Scientist: The site on this DUF1289 domain-containing protein from Gammaproteobacteria mixes hydrophobic side chains with many lysines. How does a binder cover the greasy surface while accommodating charges that prefer water?

The target sequence is: MKPNATTAMEQLIEEVRFTIPFELPVSDLCSGICNGCSKKLIDFLDIEIGDWEQRLQQGEKPGLGDIEKLAKTSRKIYRVLQKNKLV

The starting minibinder, 91 residues long, is: GQEELAEELYRIAERKARRYGPRELLRRIIRFFSDHFPDVADFIAELFENDDDDAEIDLDIFVRFIVYMLKNGDISDAAVEELLRFLEELQ

In silico complex, binder last:
Amino acid sequence: MKPNATTAMEQLIEEVRFTIPFELPVSDLCSGICNGCSKKLIDFLDIEIGDWEQRLQQGEKPGLGDIEKLAKTSRKIYRVLQKNKLV
Amino acid sequence: GQEELAEELYRIAERKARRYGPRELLRRIIRFFSDHFPDVADFIAELFENDDDDAEIDLDIFVRFIVYMLKNGDISDAAVEELLRFLEELQ
């Protein structure tokens, strides 16, 4: 059974919060050449996810395009974090 | 202020993407940042270096990230105004 769009977005957000190290201390993020940039990417993603969490709580229905955009944003940021050895 | 700049950036990016295609516009904006903001250029290029299948989504992600940086104070209003001029002057 395929999940509806709301369930799919909720599952995506759960996966992203499990996968992306939103709670890394600043000291870990500031130890390398591009760690300041990684902090900005993590913070940007945190805001994007938080916005969707609030909109879902208010009953807003995401479109499939919204899910695709958030998923792609998360994957791109994850690849940068991998390259910077933060994941 | 910053909200007006953000709205203008979204509007012009959409208009220019229709004319040049989203992949070409994205490439030009990345080039602009490489020339004017070298401190952020490398991770921006890294974020969008792969040949993903939907440049329209990539462009939207990048514009949203620029707006985030503007509102967070990571880039100045003047820097965004310069980007807007760059986009208006394309062709």

Colleague: We can compare each variant with the baseline, meaning the best design so far. All structures and binding outcomes here are computed predictions, not measurements.

Scientist: Does combining Asp42Gln, Leu47Met, Arg64Ser and Tyr68Phe in the binder leave binding intact?

Colleague: Yes, and predicted binding improves, so this becomes the baseline. Met47 keeps a backbone hydrogen bond to target Lys76, trading target Leu41 and Val80 for Ile77. Ser64 exchanges a salt bridge with target Glu48 for a hydrogen bond to Lys69. Phe68 adds contact with target Lys40, while position 42 has no steady partner. No single replacement can take the credit.

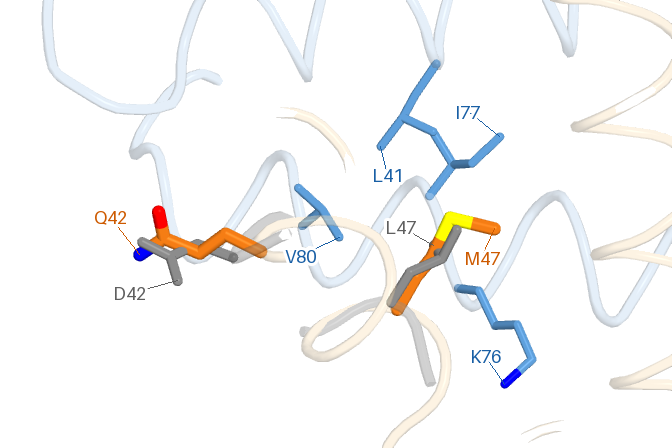
Leu47Met and Asp42Gln with target Leu41, Lys76, Ile77 and Val80; old side chains are gray, new ones orange and target residues blue. Dashes in these pictures mark polar contacts in a single prediction; the text follows the consensus of the predictions, so the two can differ.

Scientist: Is the variant with Met47Trp and Phe65Asn a stronger binder?

Colleague: No, it's predicted to be weaker. Trp47 reaches additional target residues, Leu41 and Phe44, but loses the backbone hydrogen bond. Where Phe65 touches target Lys40, Leu41 and Phe44, Asn65 retains only Phe44. Either replacement could be responsible.

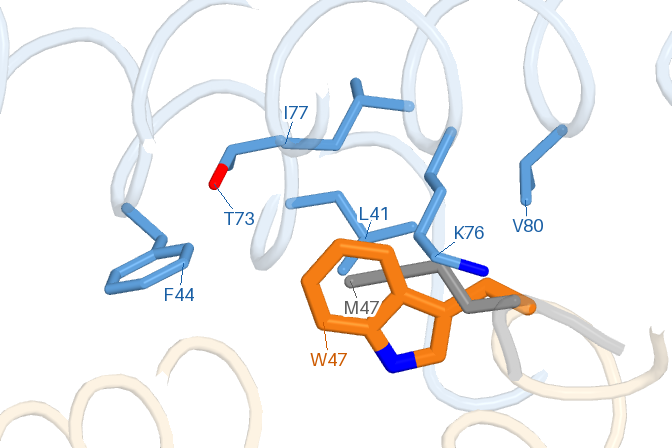
Met47Trp with target Leu41, Phe44, Lys76 and Ile77.

Scientist: Should Glu46Asp be considered a gain-of-binding variant?

Colleague: No, on this baseline the prediction is neutral, so Glu46 stays. It forms a salt bridge with target Lys83, whereas the shorter aspartate only grazes Val80 and Lys83. That bridge seems to contribute little here.

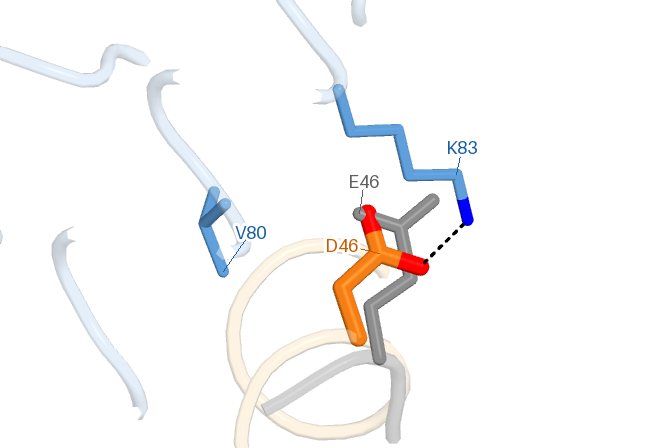
Glu46Asp with target Val80 and Lys83.

Scientist: Suppose I say Val40Asp with Phe43Tyr would impair recognition of the target. True?

Colleague: Not true; predicted recognition improves, and both join the baseline. Binder Val40 has no steady contact, but aspartate there pairs with target Lys40, which gives up its salt bridge to binder Asp74. Tyr43 keeps target Cys37 and adds Leu41. The new charge pairing, the wider packing or both may help.

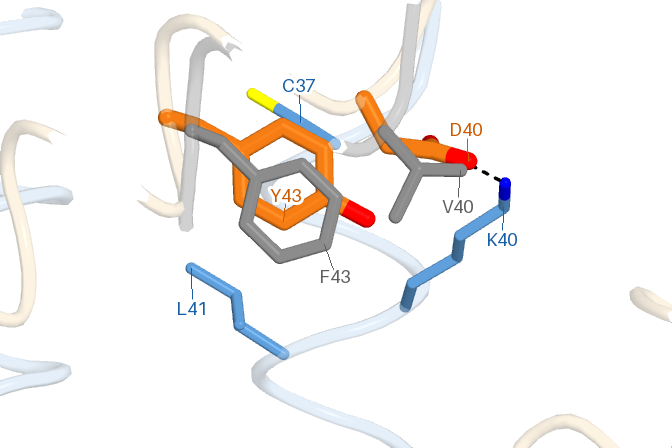
Phe43Tyr and Val40Asp with target Cys37, Lys40 and Leu41.

Scientist: What's the verdict on Tyr43Arg, Glu46Phe, Phe48Tyr and Ile61Arg together?

Colleague: Unfavourable, with far weaker predicted binding. The binder can't be placed reliably, so its new contacts are unknown. In the baseline, Tyr43 lies against target Cys37 and Leu41, and Ile61 sits among target Lys69, Lys72, Thr73 and Lys76. Arginines could disturb that packing and repel the lysines, though the four replacements can't be separated.

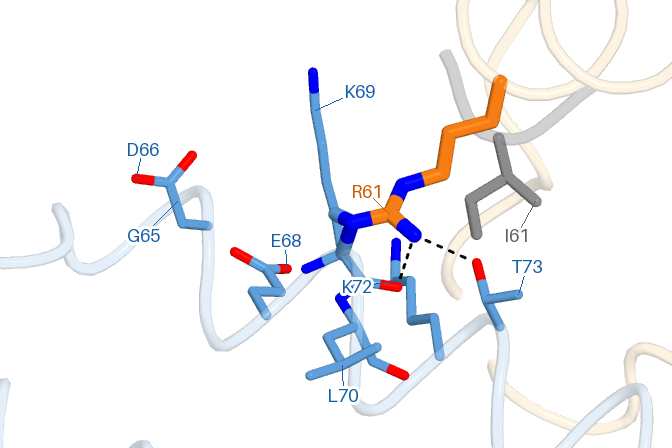
Ile61Arg with target Glu68, Lys69, Lys72 and Thr73.

Scientist: Does Met47Asp leave binding intact?

Colleague: No, it impairs modelled binding. In the current baseline, Met47 on helix 3 touches target Leu41, Lys76 and Val80. Aspartate instead forms salt bridges with target Arg79 and Lys83, and binder Tyr43 loses target Leu41. Apparently those bridges don't repay the lost packing and backbone hydrogen bond.

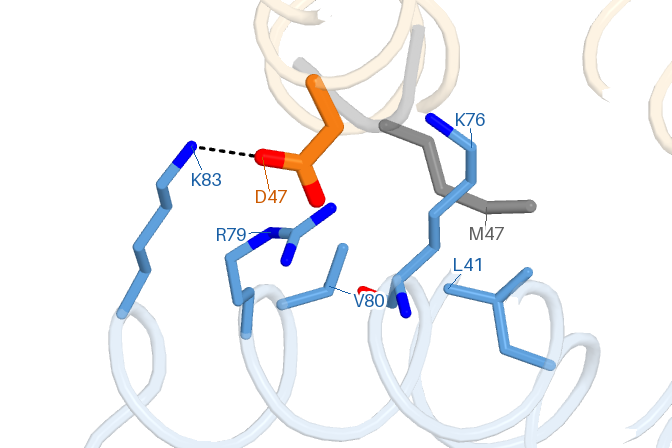
Met47Asp with target Leu41, Lys76, Arg79, Val80 and Lys83.

Scientist: Is the Asp60Asn variant a stronger binder?

Colleague: No, it's expected to bind about as well, and Asp60 stays. Asparagine still rests against target Lys69, with a hydrogen bond replacing the salt bridge. This position on helix 4 seems not to need a charge.

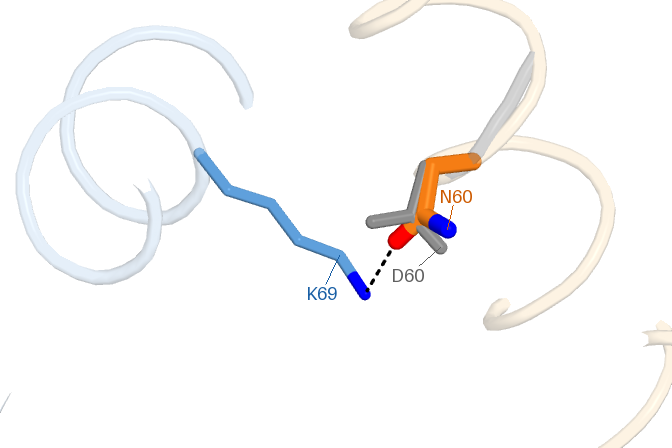
Asp60Asn with target Lys69.

Scientist: Should Ile61Leu be considered a gain-of-binding variant?

Colleague: No, it shows a large predicted loss. Leucine keeps target Thr73 and Lys76 and gains Phe44, but leaves Lys69 and Lys72. Lysine offers a hydrocarbon stem below its charged tip, and isoleucine, branching closer to the backbone than leucine, may fit between those stems better. Hydrophobicity alone appears insufficient.

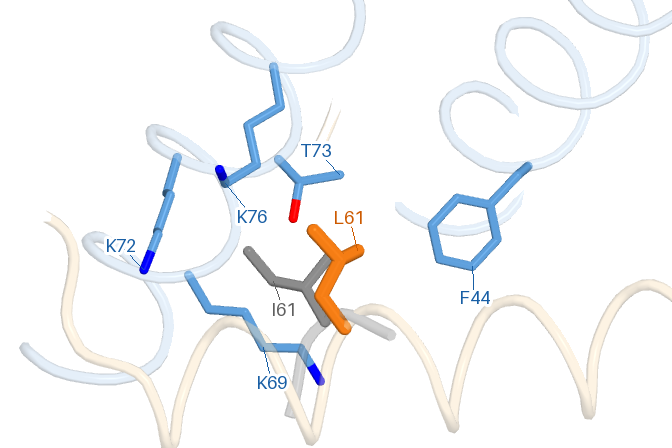
Ile61Leu with target Phe44, Lys69, Lys72, Thr73 and Lys76.

Scientist: Tyr43Met, Glu49Gly, Asp60Glu and Glu89Arg together would impair recognition. True?

Colleague: Not true; predicted recognition stays steady, and the baseline stands. Met43 covers target Cys37 and Leu41 as tyrosine does, suggesting that a ring is optional. Glu60 touches target Lys69 without the salt bridge. Binder positions 49, in a loop, and 89, on helix 5, have no lasting target contact before or after.

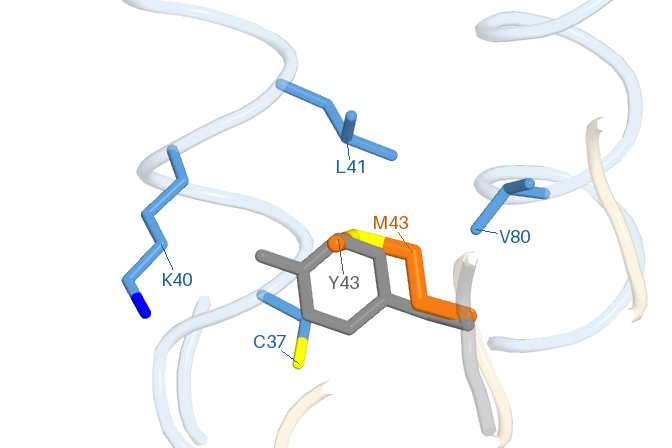
Tyr43Met with target Cys37, Lys40, Leu41 and Val80.

Scientist: What's the verdict on Asp58Trp with Phe68Ser?

Colleague: Unfavourable: computed binding is far weaker. Asp58 bridges to target Lys72 and Lys76, while tryptophan merely leans on Lys76. Ser68 loses the ring's contacts with target Asp43, Phe44 and Ile47, and the binder shifts position. Helix 4 may be losing two anchors at once.

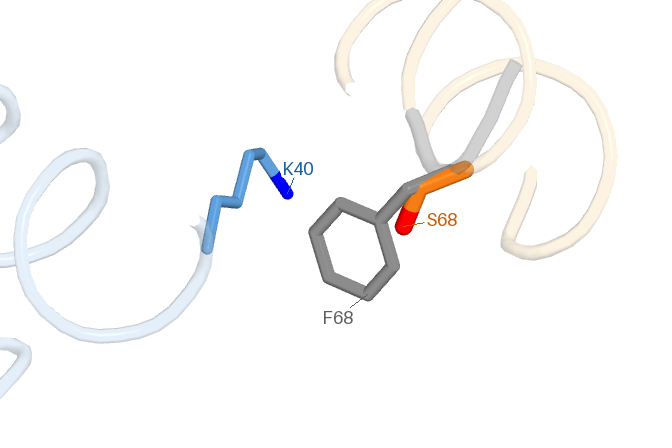
Phe68Ser with target Lys40, the old binder overlaid on the new pose.

Scientist: Does Phe65Ala leave binding intact?

Colleague: No, it impairs predicted binding. The ring spans target Leu41 and Phe44, while alanine reaches only Phe44. Helix 3 of the binder picks up contacts, but they apparently can't compensate for leaving this hydrophobic patch less covered.

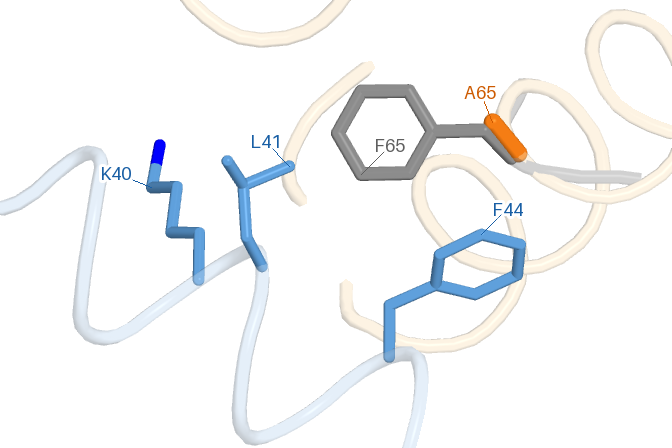
Phe65Ala with target Lys40, Leu41 and Phe44.

Scientist: Is the Ile57Val variant a stronger binder?

Colleague: No, it's modelled to bind about as well, so Ile57 stays. The smaller valine keeps target Lys72 and adds Glu68, while binder Asp54 comes near that same negative glutamate. These effects may be minor, or may cancel.

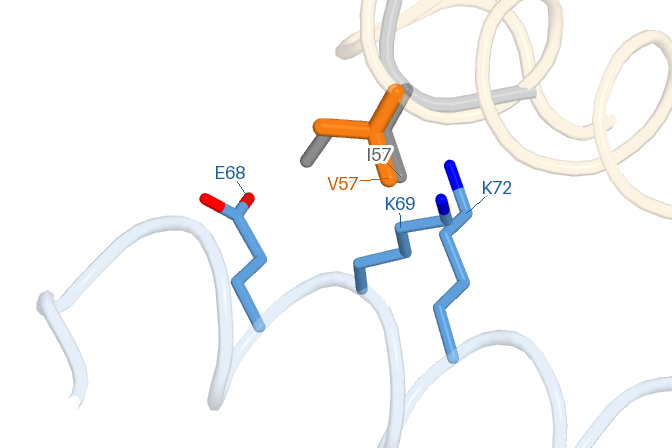
Ile57Val with target Glu68, Lys69 and Lys72.

Scientist: Should the combination of Tyr10Arg, Met47Ser, Phe68Met and Asp74Glu count as a gain-of-binding variant?

Colleague: No, predicted binding falls sharply. Ser47 loses target Leu41 and the backbone hydrogen bond, only brushing target Lys76 and Val80. Met68 keeps target Phe44 and Ile47 but not Asp43. In a binder loop, Glu74 scarcely reaches target Lys40, and position 10 on helix 1 has no steady partner either way. Lost packing at binder position 47 is a plausible cause, but it isn't isolated.

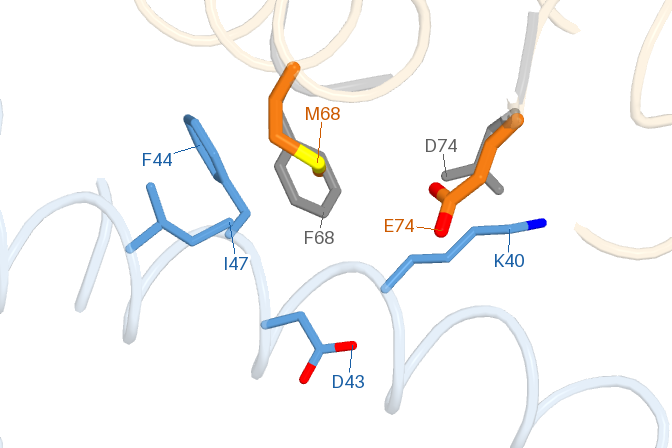
Phe68Met and Asp74Glu with target Lys40, Asp43, Phe44 and Ile47.

Scientist: Met47His, Phe48Trp, Ile57Ser and Ile61Asp would impair recognition. True?

Colleague: True, it's predicted to be severely impaired. Asp61 trades isoleucine's packing for a hydrogen bond to target Thr73 and a salt bridge with Lys76. His47 leaves target Leu41 and Lys76, touching Val80 and Lys83. Trp48 adds target Leu41, and Ser57 still meets target Lys72. Polar groups pay a price for shedding water, which may contribute at binder positions 47 and 61.

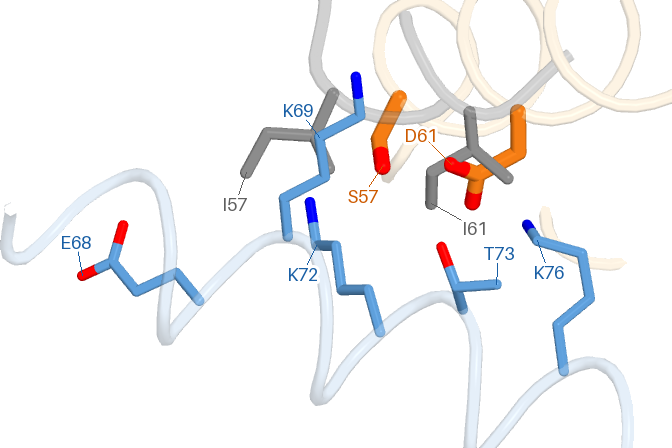
Ile61Asp and Ile57Ser with target Lys69, Lys72, Thr73 and Lys76.

Scientist: What's the verdict on Asp58Met?

Colleague: Unfavourable, with weaker expected binding. Methionine touches target Lys72 and Lys76 but can't form aspartate's salt bridges, and binder Phe48 and Ile61 both lose target Lys76. The carboxylate may both balance charge and hold that lysine where neighbours can reach it.

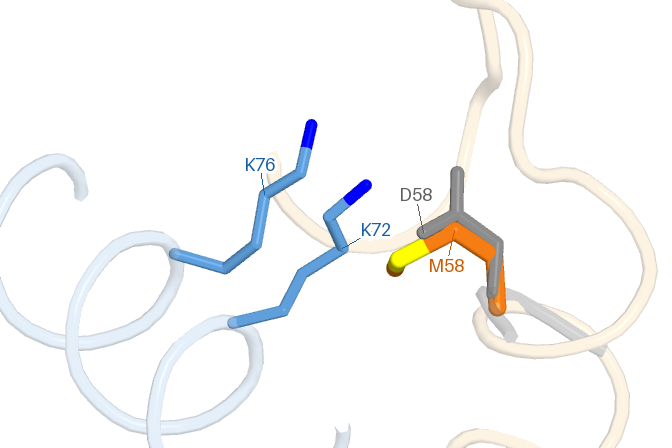
Asp58Met with target Lys72 and Lys76.

Scientist: On the present baseline, does Glu46Asp leave binding intact?

Colleague: Yes, and it improves predicted binding, so it's carried forward. Here Glu46 touches target Lys83 without a salt bridge. Aspartate forms one and adds a backbone hydrogen bond to target Arg79. The same replacement is neutral without binder Asp40 and Tyr43, so its value may depend on its neighbours, though variation between predictions could also contribute.

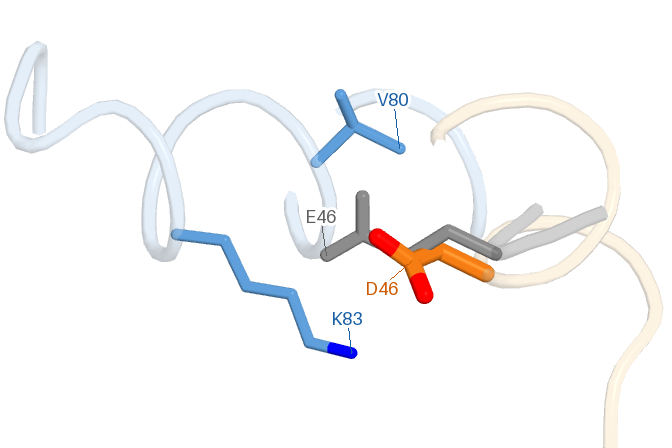
Glu46Asp with target Val80 and Lys83.

Scientist: Is the variant with Met47Tyr and Phe48Gln a stronger binder?

Colleague: No, it's predicted to be far weaker. Tyr47 still touches target Lys76 but loses Leu41 and the backbone hydrogen bonds to Lys76 and Arg79. Gln48 gives up phenylalanine's contact with target Lys76, and binder Asp46 and Ile61 lose contacts too. The pair seems to unsettle the surrounding interface.

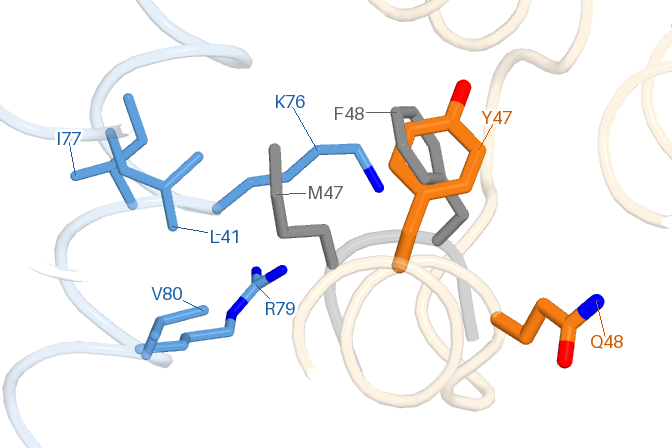
Met47Tyr and Phe48Gln with target Leu41, Lys76 and Arg79.

Scientist: Which design comes out best overall?

Colleague: The one carrying Val40Asp, Asp42Gln, Phe43Tyr, Glu46Asp, Leu47Met, Arg64Ser and Tyr68Phe. It's predicted to bind far better than the start, with a confidently modelled interface.

Its sequence is: GQEELAEELYRIAERKARRYGPRELLRRIIRFFSDHFPDDAQYIADMFENDDDDAEIDLDIFVSFIVFMLKNGDISDAAVEELLRFLEELQ

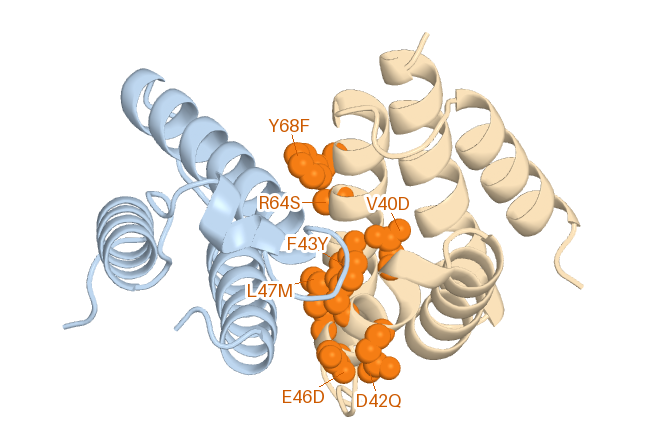
The final complex, with the target pale blue, the binder pale orange and side chains that differ from the start as orange spheres.

Scientist: So what does this target want from a binder?

Colleague: The predictions favour well-fitted hydrophobic packing from helices 3 and 4, flanked by acids that meet the target's lysines. Single replacements give the clearest evidence: binder Ile61 among the lysine stems, Met47 against target Leu41 and Lys76, Phe65 over target Leu41 and Phe44, and Asp58 pairing with target Lys72 and Lys76. Binder Asp46 helps in the final setting. Support for binder Asp40, Tyr43, Phe48, Ser64 and Phe68 comes only from combinations, while positions 57 and 60 tolerate conservative changes.

The predictions argue against altering the branching at binder position 61, shrinking 65, removing the charge at 58 or putting a small polar residue at 47. They favour adding salt bridges where the hydrophobic packing stays intact.